Mutating a nanobody against a dirigent protein

The target is a dirigent protein from Cyperoideae, or possibly one domain of it: MAMSNSLYLLCLLHLLPLTSVSGSFGTLEEKQTHIKLYFHEIISGPNETSFIVAGPNLTSHVFGDIVIFDNALREGPDPSSKLIGRAQGTSILASQTDQSVLTAINFVFTQGRINGSTIALFGRVSASDTTAERTVIGGNGLFRMARGYAISSVVNASTESYIIEFNFHLIHY

The starting nanobody, numbered sequentially along its chain like the target, is: QVQLVESGGGLVQPGRSLRLSCAASGYTIRGSFTAWYRQAPGKQRELVASILPYVGIYYADSVKGRFTISRDNGKNTVYLQMNSLKPEDTAVYYCNVDAKDYWGQGTQVTVSS

This is the structural model for those sequences.
């Protein structure tokens, strides 16, 4: 079973994907895209990127708290790796019992051919798990109408930062 | 003043289990980064496991499937359940809390026949 990469390279045959004017002759070609990237959250020091902004306890994470973050997206797990965008979103501490969070994250790309595009991710993360799956509920730009999922895992941790690997599996047009 | 007291270390035979405890005082561990590190003689201190608040749990590859980190918020205590111990697990084990440099004095684990 050989993996076929050819479908990812056939975008030259696409018609304007959202033009209703050309819909009678064009079809949206389905694309499958796999993206690996690294989400860098800084939790201490002068460059902190996430904060508890509302809820019953603004100094430690408890049920009812709301966290806002704006974290770097990079090509690799090294903090000096090339910046490719920002993950901007919220974590809502919505579980009374199992240390899980509901997350809504916009992955905003700022470099390369996907500059200006976004992927919208929504779903639950359990603090008791080593990996998490969350749902791609949309996107814009090159990822308009995207659906799919992302698998994430913590790949490095220190007293100052977390580094989370994301592997996206997208269907878009 | 933050104090962290590790306990539960000892001398055990390979294949056995130990449960380490780290009791915190002067600091509430719920919602905080908590971790176990270890340092074998002549080696650098290495991260073994951590609870990342509302992000997930991290395990070093050398301990995945054998060790389990957990927390009891009511006792303000972090645990490391260590199963199927190997001689390579011999080290002083330290707990760490709150991304800042709060450390206990350590507890010795020795795995040998």
């Amino acid at each position: 079973m050989a993996m076929s990469n050819s479908l990812y390279l056939l975008c030259l045959l696409h018609l304007l994907p959202l033009t209703s004017v050309s819909g009678s002759f064009g079809t949206l070609e389905e694309k499958q895209t796999h993206i690996k990237l690294y989400f860098h959250e800084i939790i201490s020091g002068p460059n902190e990127t996430s904060f508890i902004v509302a809820g019953p306890n603004l100094t430690s994470h408890v049920f009812g708290d709301i966290v806002i973050f704006d974290n770097a997206l990079r090509e690799g797990p090294d903090p000096s790796s090339k910046l490719i965008g920002r993950a901007q979103g919220t974590s809502i501490l919505a579980s009374q019992t199992d240390q899980s969070v509901l997350t809504a994250i916009n992955f905003v790309f700022t470099q390369g051919r996907i500059n200006g595009s976004t992927i919208a991710l929504f779903g639950r993360v359990s603090a008791s798990d080593t990996t998490a799956e969350r749902t791609v509920i949309g996107g814009n730009g090159l990822f308009r109408m995207a659906r799919g999922y992302a698998i994430s895992s913590v790949v490095n941790a220190s007293t100052e930062s977390y580094i989370i690997e994301f592997n996206f599996h997208l269907i878009h047009y | 003043q933050v104090q962290l007291v590790e306990s539960g270390g000892g001398l055990v035979q390979p294949g056995r289990s130990l449960r380490l405890s780290c009791a915190a005082s002067g600091y509430t561990i719920r919602g905080s980064f908590t971790a176990w590190y270890r340092q074998a003689p002549g080696k650098q201190r290495e991260l073994v496991a951590s609870i990342l608040p509302y992000v997930g749990i991290y395990y070093a590859d050398s301990v995945k499937g054998r060790f389990t980190i957990s927390r009891d918020n009511g006792k303000n205590t972090v645990y490391l359940q260590m199963n199927s111990l190997k001689p390579e697990d011999t080290a002083v084990y330290y707990c760490n809390v709150d991304a800042k440099d709060y450390w206990g004095q350590g507890t010795q684990v020795t795995v040998s026949s």

All structures and binding effects here are computed rather than measured, so they may be mistaken.

Trial 1 makes the mutation Tyr58Gly in the nanobody's CDR2, which is predicted to weaken binding. The tyrosine rests against target strand residues Val154 and Val155, whereas the glycine variant has no reliable bound position. Removing the ring probably takes away useful cover for this hydrophobic surface. The starting design remains the current lead.

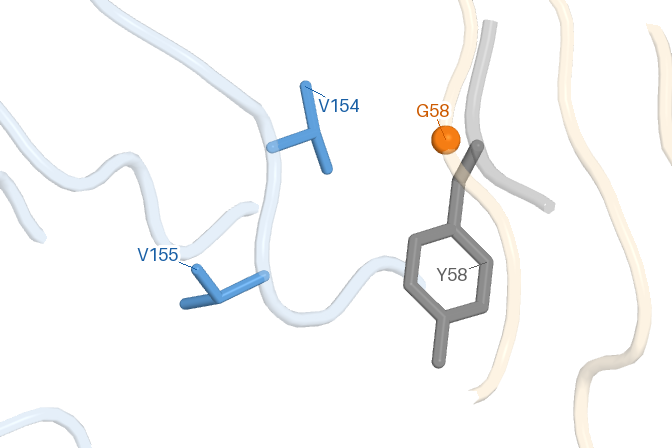
Tyr58Gly is shown beside target Val154 and Val155, with the old side chain gray, the new residue orange and target residues blue. Only one of the repeated predictions is pictured each time, with dashes for its possible hydrogen bonds; some don't hold up in repeat predictions, and the text doesn't count them.

In trial 2, Gly56Ser in CDR2 is also predicted to weaken binding. The glycine only grazes target Ser126, Ala127 and Asp129, yet with serine the nanobody cannot be placed confidently. The loop may need glycine's small size or its backbone freedom.

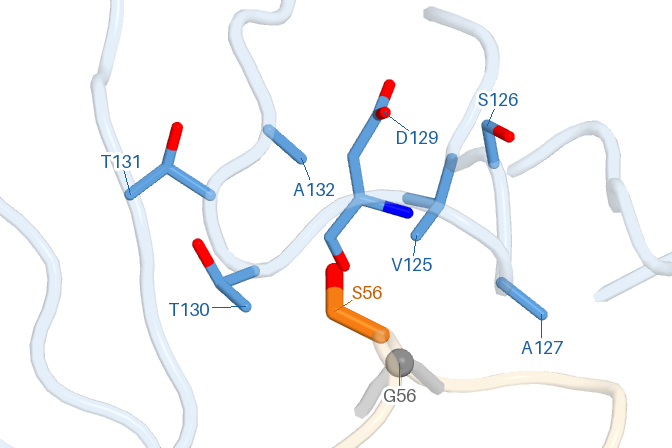
Gly56Ser is shown with the target stretch from Val125 to Ala132.

Weaker binding is predicted for trial 3, Ile57Gly. This CDR2 isoleucine lies against target Ser128, and its backbone hydrogen-bonds to the backbone of target Asp129. The variant's placement is uncertain. Glycine could make the same bond, so the side chain may be needed both to pack and to hold the backbone in register.

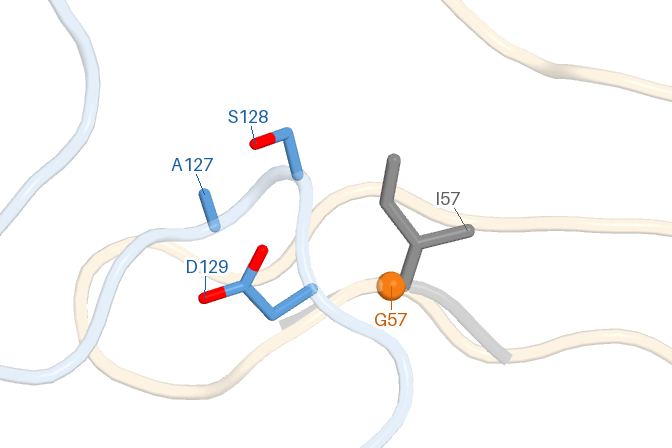
Ile57Gly appears beside target Ala127, Ser128 and Asp129.

Trial 4 tries Gly56Glu, and the mutation is predicted to weaken binding. Glycine's light contact with the target gives way to an unresolved complex. A long acidic side chain could crowd the site and be repelled by target Asp129.

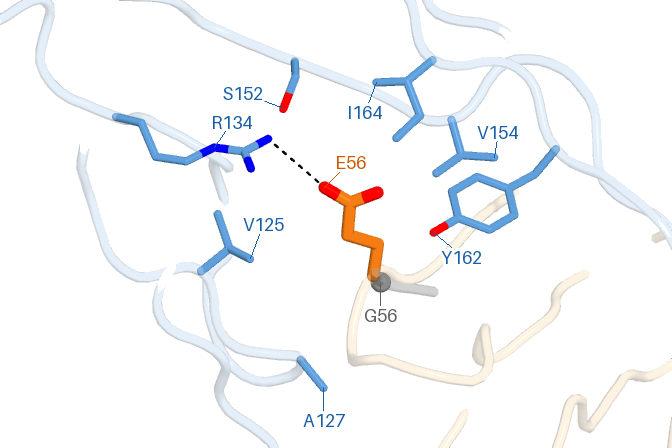
Gly56Glu is drawn among target residues including Val125, Ala127, Arg134 and Val154.

Trial 5 combines Gly31Asp in CDR1 with Ser50His and Tyr54Val in CDR2, and together they are predicted to weaken binding. In the current lead, Gly31 brushes target Ser60 and His61, Ser50 brushes target Ala157, and Tyr54 presses against target His61 and Val101. No dependable arrangement emerges for the variant, and the loss cannot be assigned to any one mutation.

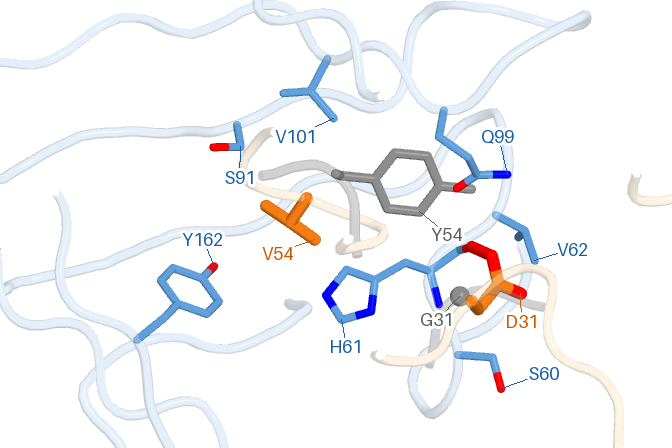
Tyr54Val and Gly31Asp are shown with target residues including Ser60, His61 and Val101.

Pro53Ser, in trial 6, is predicted to leave binding about unchanged. This CDR2 position trades its contact with target His61 for one with target Gln99. Elsewhere, nanobody Phe33 gains target Tyr162 as a partner, while nanobody Leu52 loses target Val154 and Ala157. The gains and losses may cancel out, and the proline is retained.

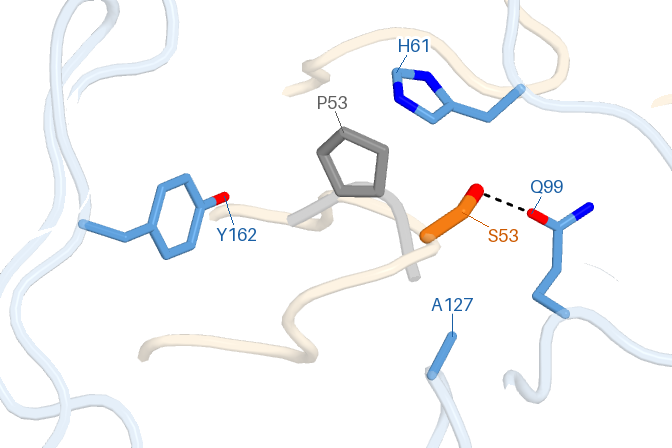
Pro53Ser appears with target His61, Gln99, Ala127 and Tyr162.

Trial 7 introduces Gly56Asp, which is predicted to weaken binding. Where glycine skims target Ser126, Ala127 and Asp129, aspartate yields no trustworthy complex. Since neutral serine is also unfavorable, limited room or backbone shape is a likelier common cause than charge.

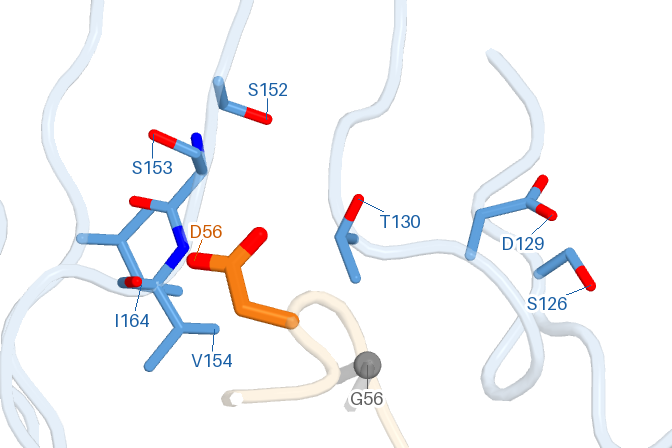
The Gly56Asp variant is laid onto the earlier design's pose, near target Ser126, Asp129, Thr130 and Val154.

Trial 8 brings Leu52Ile and Val55Ala in CDR2 together with Ala99Arg in CDR3, a set predicted to strengthen binding. Ile52 keeps leucine's contacts with target Val154 and Tyr162 but not the one with Ala157. Val55 packs against target Tyr162 and Ile164, whereas the smaller Ala55 only lightly meets target Val125, Val154 and Ile164. Ala99 hardly reaches target Thr159, while Arg99 extends to target Ile43.

Arginine's long aliphatic stem can pack against a hydrophobic residue, which may help here, though no variant separates the three mutations. All are carried forward in what is now the current lead.

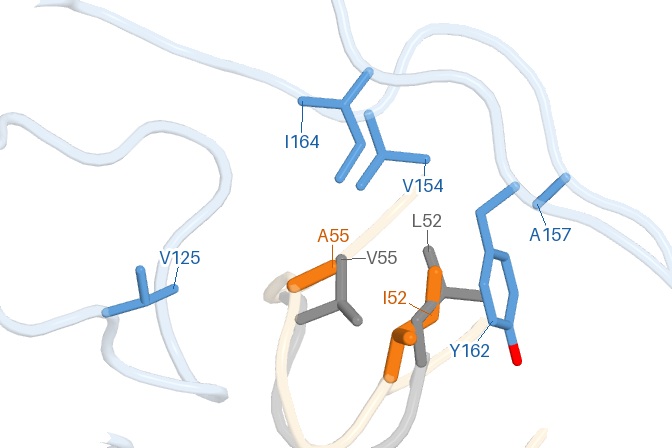
Leu52Ile and Val55Ala are shown with target Val125, Val154, Ala157, Tyr162 and Ile164.

In trial 9, the CDR1 mutation Arg30Lys is predicted to weaken binding. Both residues are positively charged, both hydrogen-bond to the backbone of target Gln96, and lysine adds a contact with target Gln99. The contacts do not explain this result.

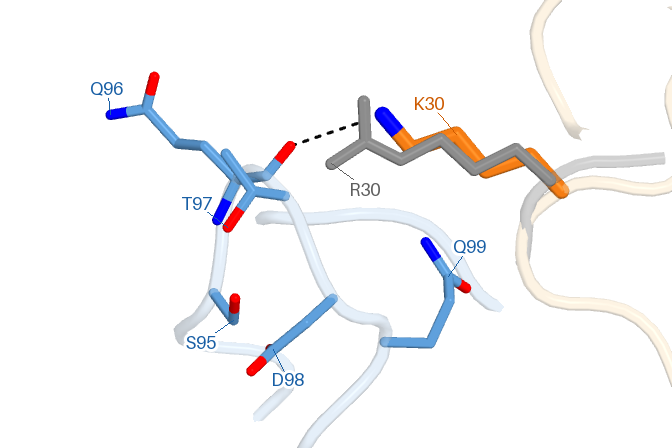
Arg30Lys is drawn beside the target stretch from Ser95 to Gln99.

Phe33Tyr, also in CDR1, is predicted to weaken binding in trial 10. The phenylalanine has no consistent partner in the current lead, while tyrosine settles against target Tyr162. The added hydroxyl might be costly to remove from water, but that is speculation. A new contact does not guarantee a better design.

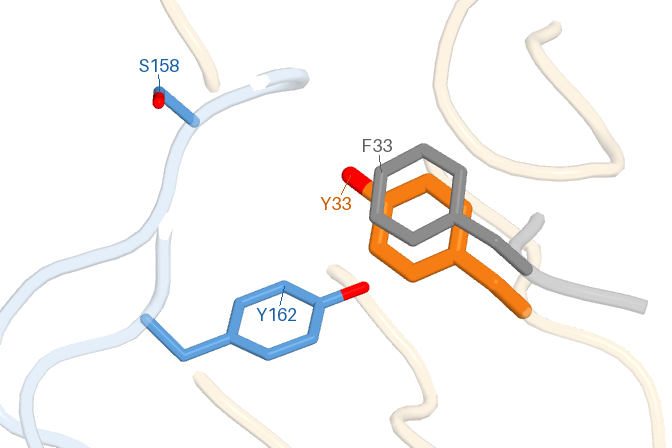
Phe33Tyr appears with target Ser158 and Tyr162.

For trial 11, Tyr58Thr, the prediction is much weaker binding. In the current lead, the tyrosine lies along target Val154, Val155, Asn156 and Ala157, and with threonine the binding position becomes uncertain. Like glycine, threonine is probably too small to cover this length of strand.

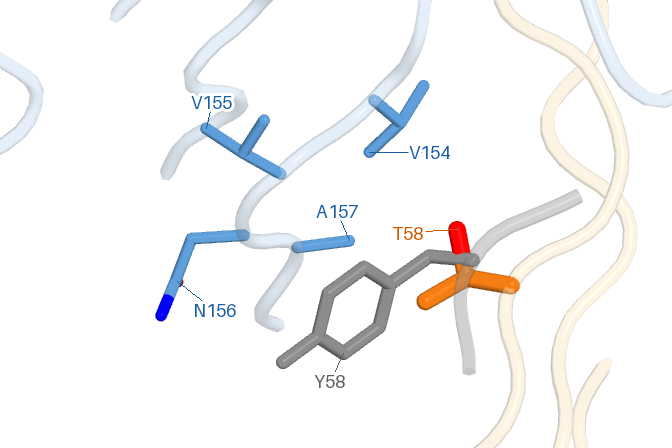
Tyr58Thr is shown along the target strand from Val154 to Ala157.

Trial 12 makes Ser50Met in CDR2 and is predicted to strengthen binding greatly. Serine just brushes target Ala157, and methionine makes similarly faint contact with target Ala157 and Ser158. The clearer changes lie elsewhere: nanobody Phe33 now packs against target Ile43, and nanobody Arg99 hydrogen-bonds to that residue's backbone. Meanwhile, nanobody Arg30 loses its bond to target Gln96.

The longer, nonpolar methionine may act indirectly, supporting nearby nanobody side chains so that they fit around target Ile43. This variant becomes the current lead.

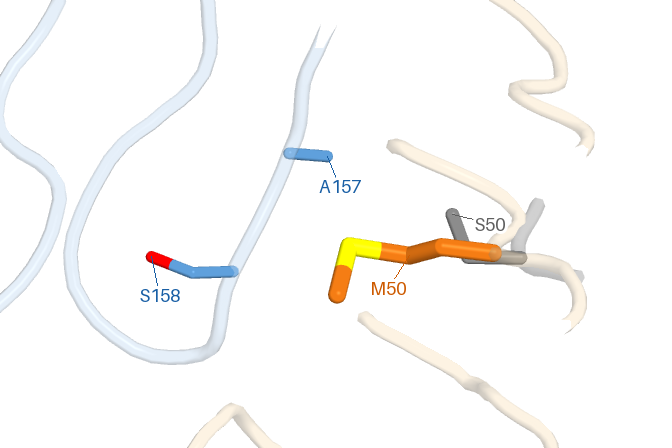
Ser50Met is drawn next to target Ala157 and Ser158.

With Pro53Arg, trial 13 is predicted to weaken binding sharply. Proline sits against target His61, and the arginine variant finds no well-defined fit. Given that serine is tolerated in the starting design, arginine's bulk or charge seems a likelier problem than loss of the proline ring.

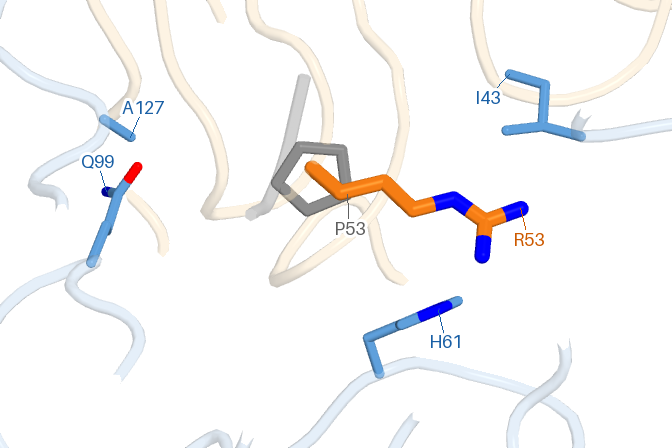
Pro53Arg appears with target Ile43, His61, Gln99 and Ala127.

Trial 14 joins Gly31Ser, Tyr54Asn and Gly56Arg, and far weaker binding is predicted. In the current lead, the Gly31 backbone hydrogen-bonds with target His61, including its backbone. Nanobody Tyr54 hydrogen-bonds to target Glu41 and packs among Glu41, His61, Val101 and Tyr162, while nanobody Gly56 still skims target Ser126, Ala127 and Asp129. The variant's contacts cannot be established. Earlier trials make the loss of Gly56 a suspect, but the other mutations could contribute.

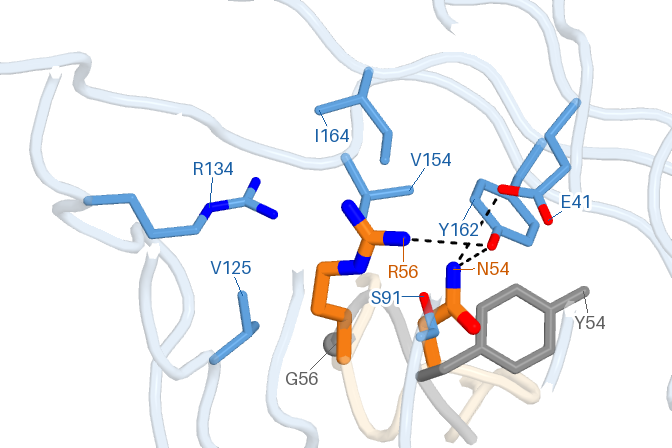
Tyr54Asn and Gly56Arg are shown among target residues including Glu41, Val125, Arg134 and Tyr162.

Trial 15 repeats Gly56Asp on the current lead, where it is predicted to weaken binding severely. Glycine's glancing contacts around target Asp129 are again replaced by an uncertain placement. The mutations gained since trial 7 do not appear to have made this position more accommodating.

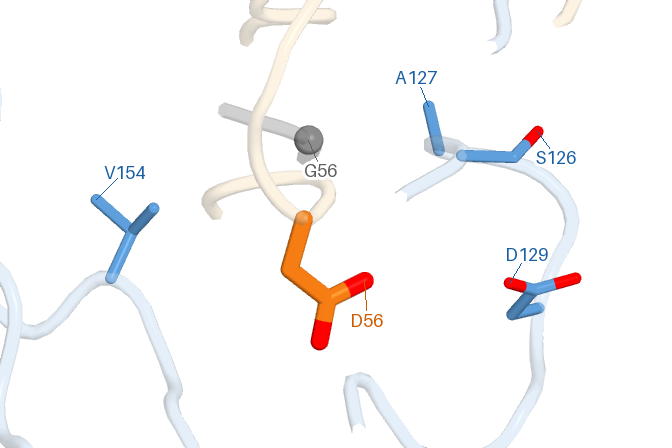
Gly56Asp is drawn with target Ser126, Ala127, Asp129 and Val154.

In trial 16, Tyr58Arg is predicted to weaken binding by a wide margin. Tyrosine covers the target strand from Val154 to Ala157, whereas arginine gives no convincing complex. Taken with the glycine and threonine results, this suggests that the largely nonpolar strand favors a broad, uncharged ring and that length alone is insufficient.

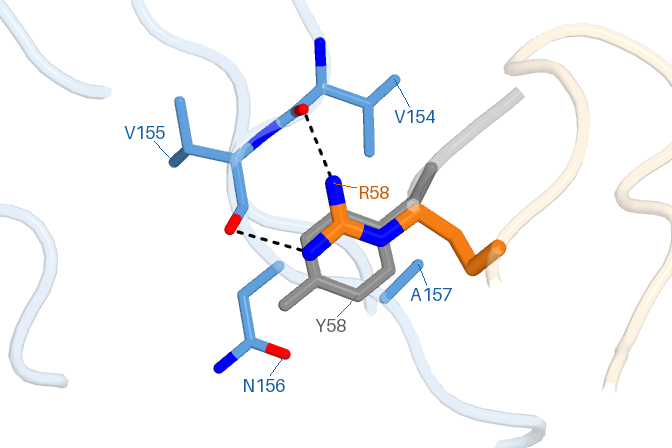
Tyr58Arg appears beside target Val154, Val155, Asn156 and Ala157.

Tyr54Leu, in trial 17, is predicted to strengthen binding. Leucine gives up tyrosine's hydrogen bond to target Glu41 and its packing with Glu41, Val101 and Tyr162. It keeps target His61 and gains target Val67. A compact hydrophobic side chain may fit this mostly nonpolar site better, and a hydrogen bond can be worth little once its partners must shed water. Valine and asparagine appear here only alongside other mutations, so their own effects are unknown. The leucine is kept.

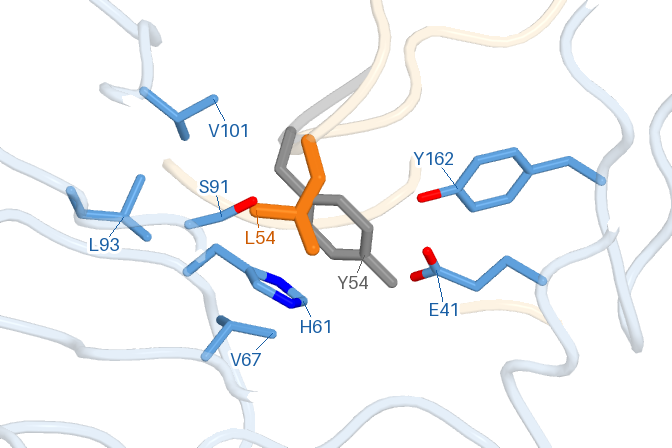
Tyr54Leu is shown among target residues including Glu41, His61, Val67, Val101 and Tyr162.

The best design overall carries Ser50Met, Leu52Ile, Tyr54Leu, Val55Ala and Ala99Arg. Its interface is modelled with confidence, and it is predicted to bind far more strongly than the starting nanobody. Its sequence is: QVQLVESGGGLVQPGRSLRLSCAASGYTIRGSFTAWYRQAPGKQRELVAMIIPLAGIYYADSVKGRFTISRDNGKNTVYLQMNSLKPEDTAVYYCNVDRKDYWGQGTQVTVSS

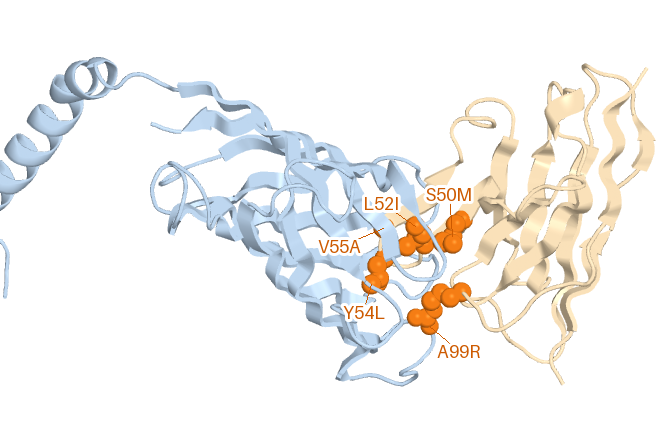
The whole final complex has the target in pale blue, the nanobody in pale orange and the side chains that differ from the start as orange spheres.

Against this target, the predictions favor an interface built on nonpolar packing by CDR2. The nanobody's aromatic Tyr58 covers target Val154 through Ala157, its branched Ile52 meets target Val154 and Tyr162, and its Leu54 meets target His61 and Val67. Small Ala55 suffices beside target Tyr162. Nanobody Ile57 packs against target Ser128 and Thr130 while pairing its backbone with that of target Asp129. Methionine is favored over serine at nanobody position 50, apparently in a supporting role.

Around that core, the backbone of nanobody Gly31 hydrogen-bonds to target His61 and Gln99. The ring of nanobody Phe33 and the long side chain of Arg99 converge on target Ile43, and nanobody Lys100, untested by mutation, forms a salt bridge with target Glu160.

On the nanobody, the predictions favor keeping glycine at position 56 and a compact residue at position 53. They argue against small or charged replacements for Tyr58, against stripping the side chain from Ile57, and against even the conservative Arg30Lys and Phe33Tyr.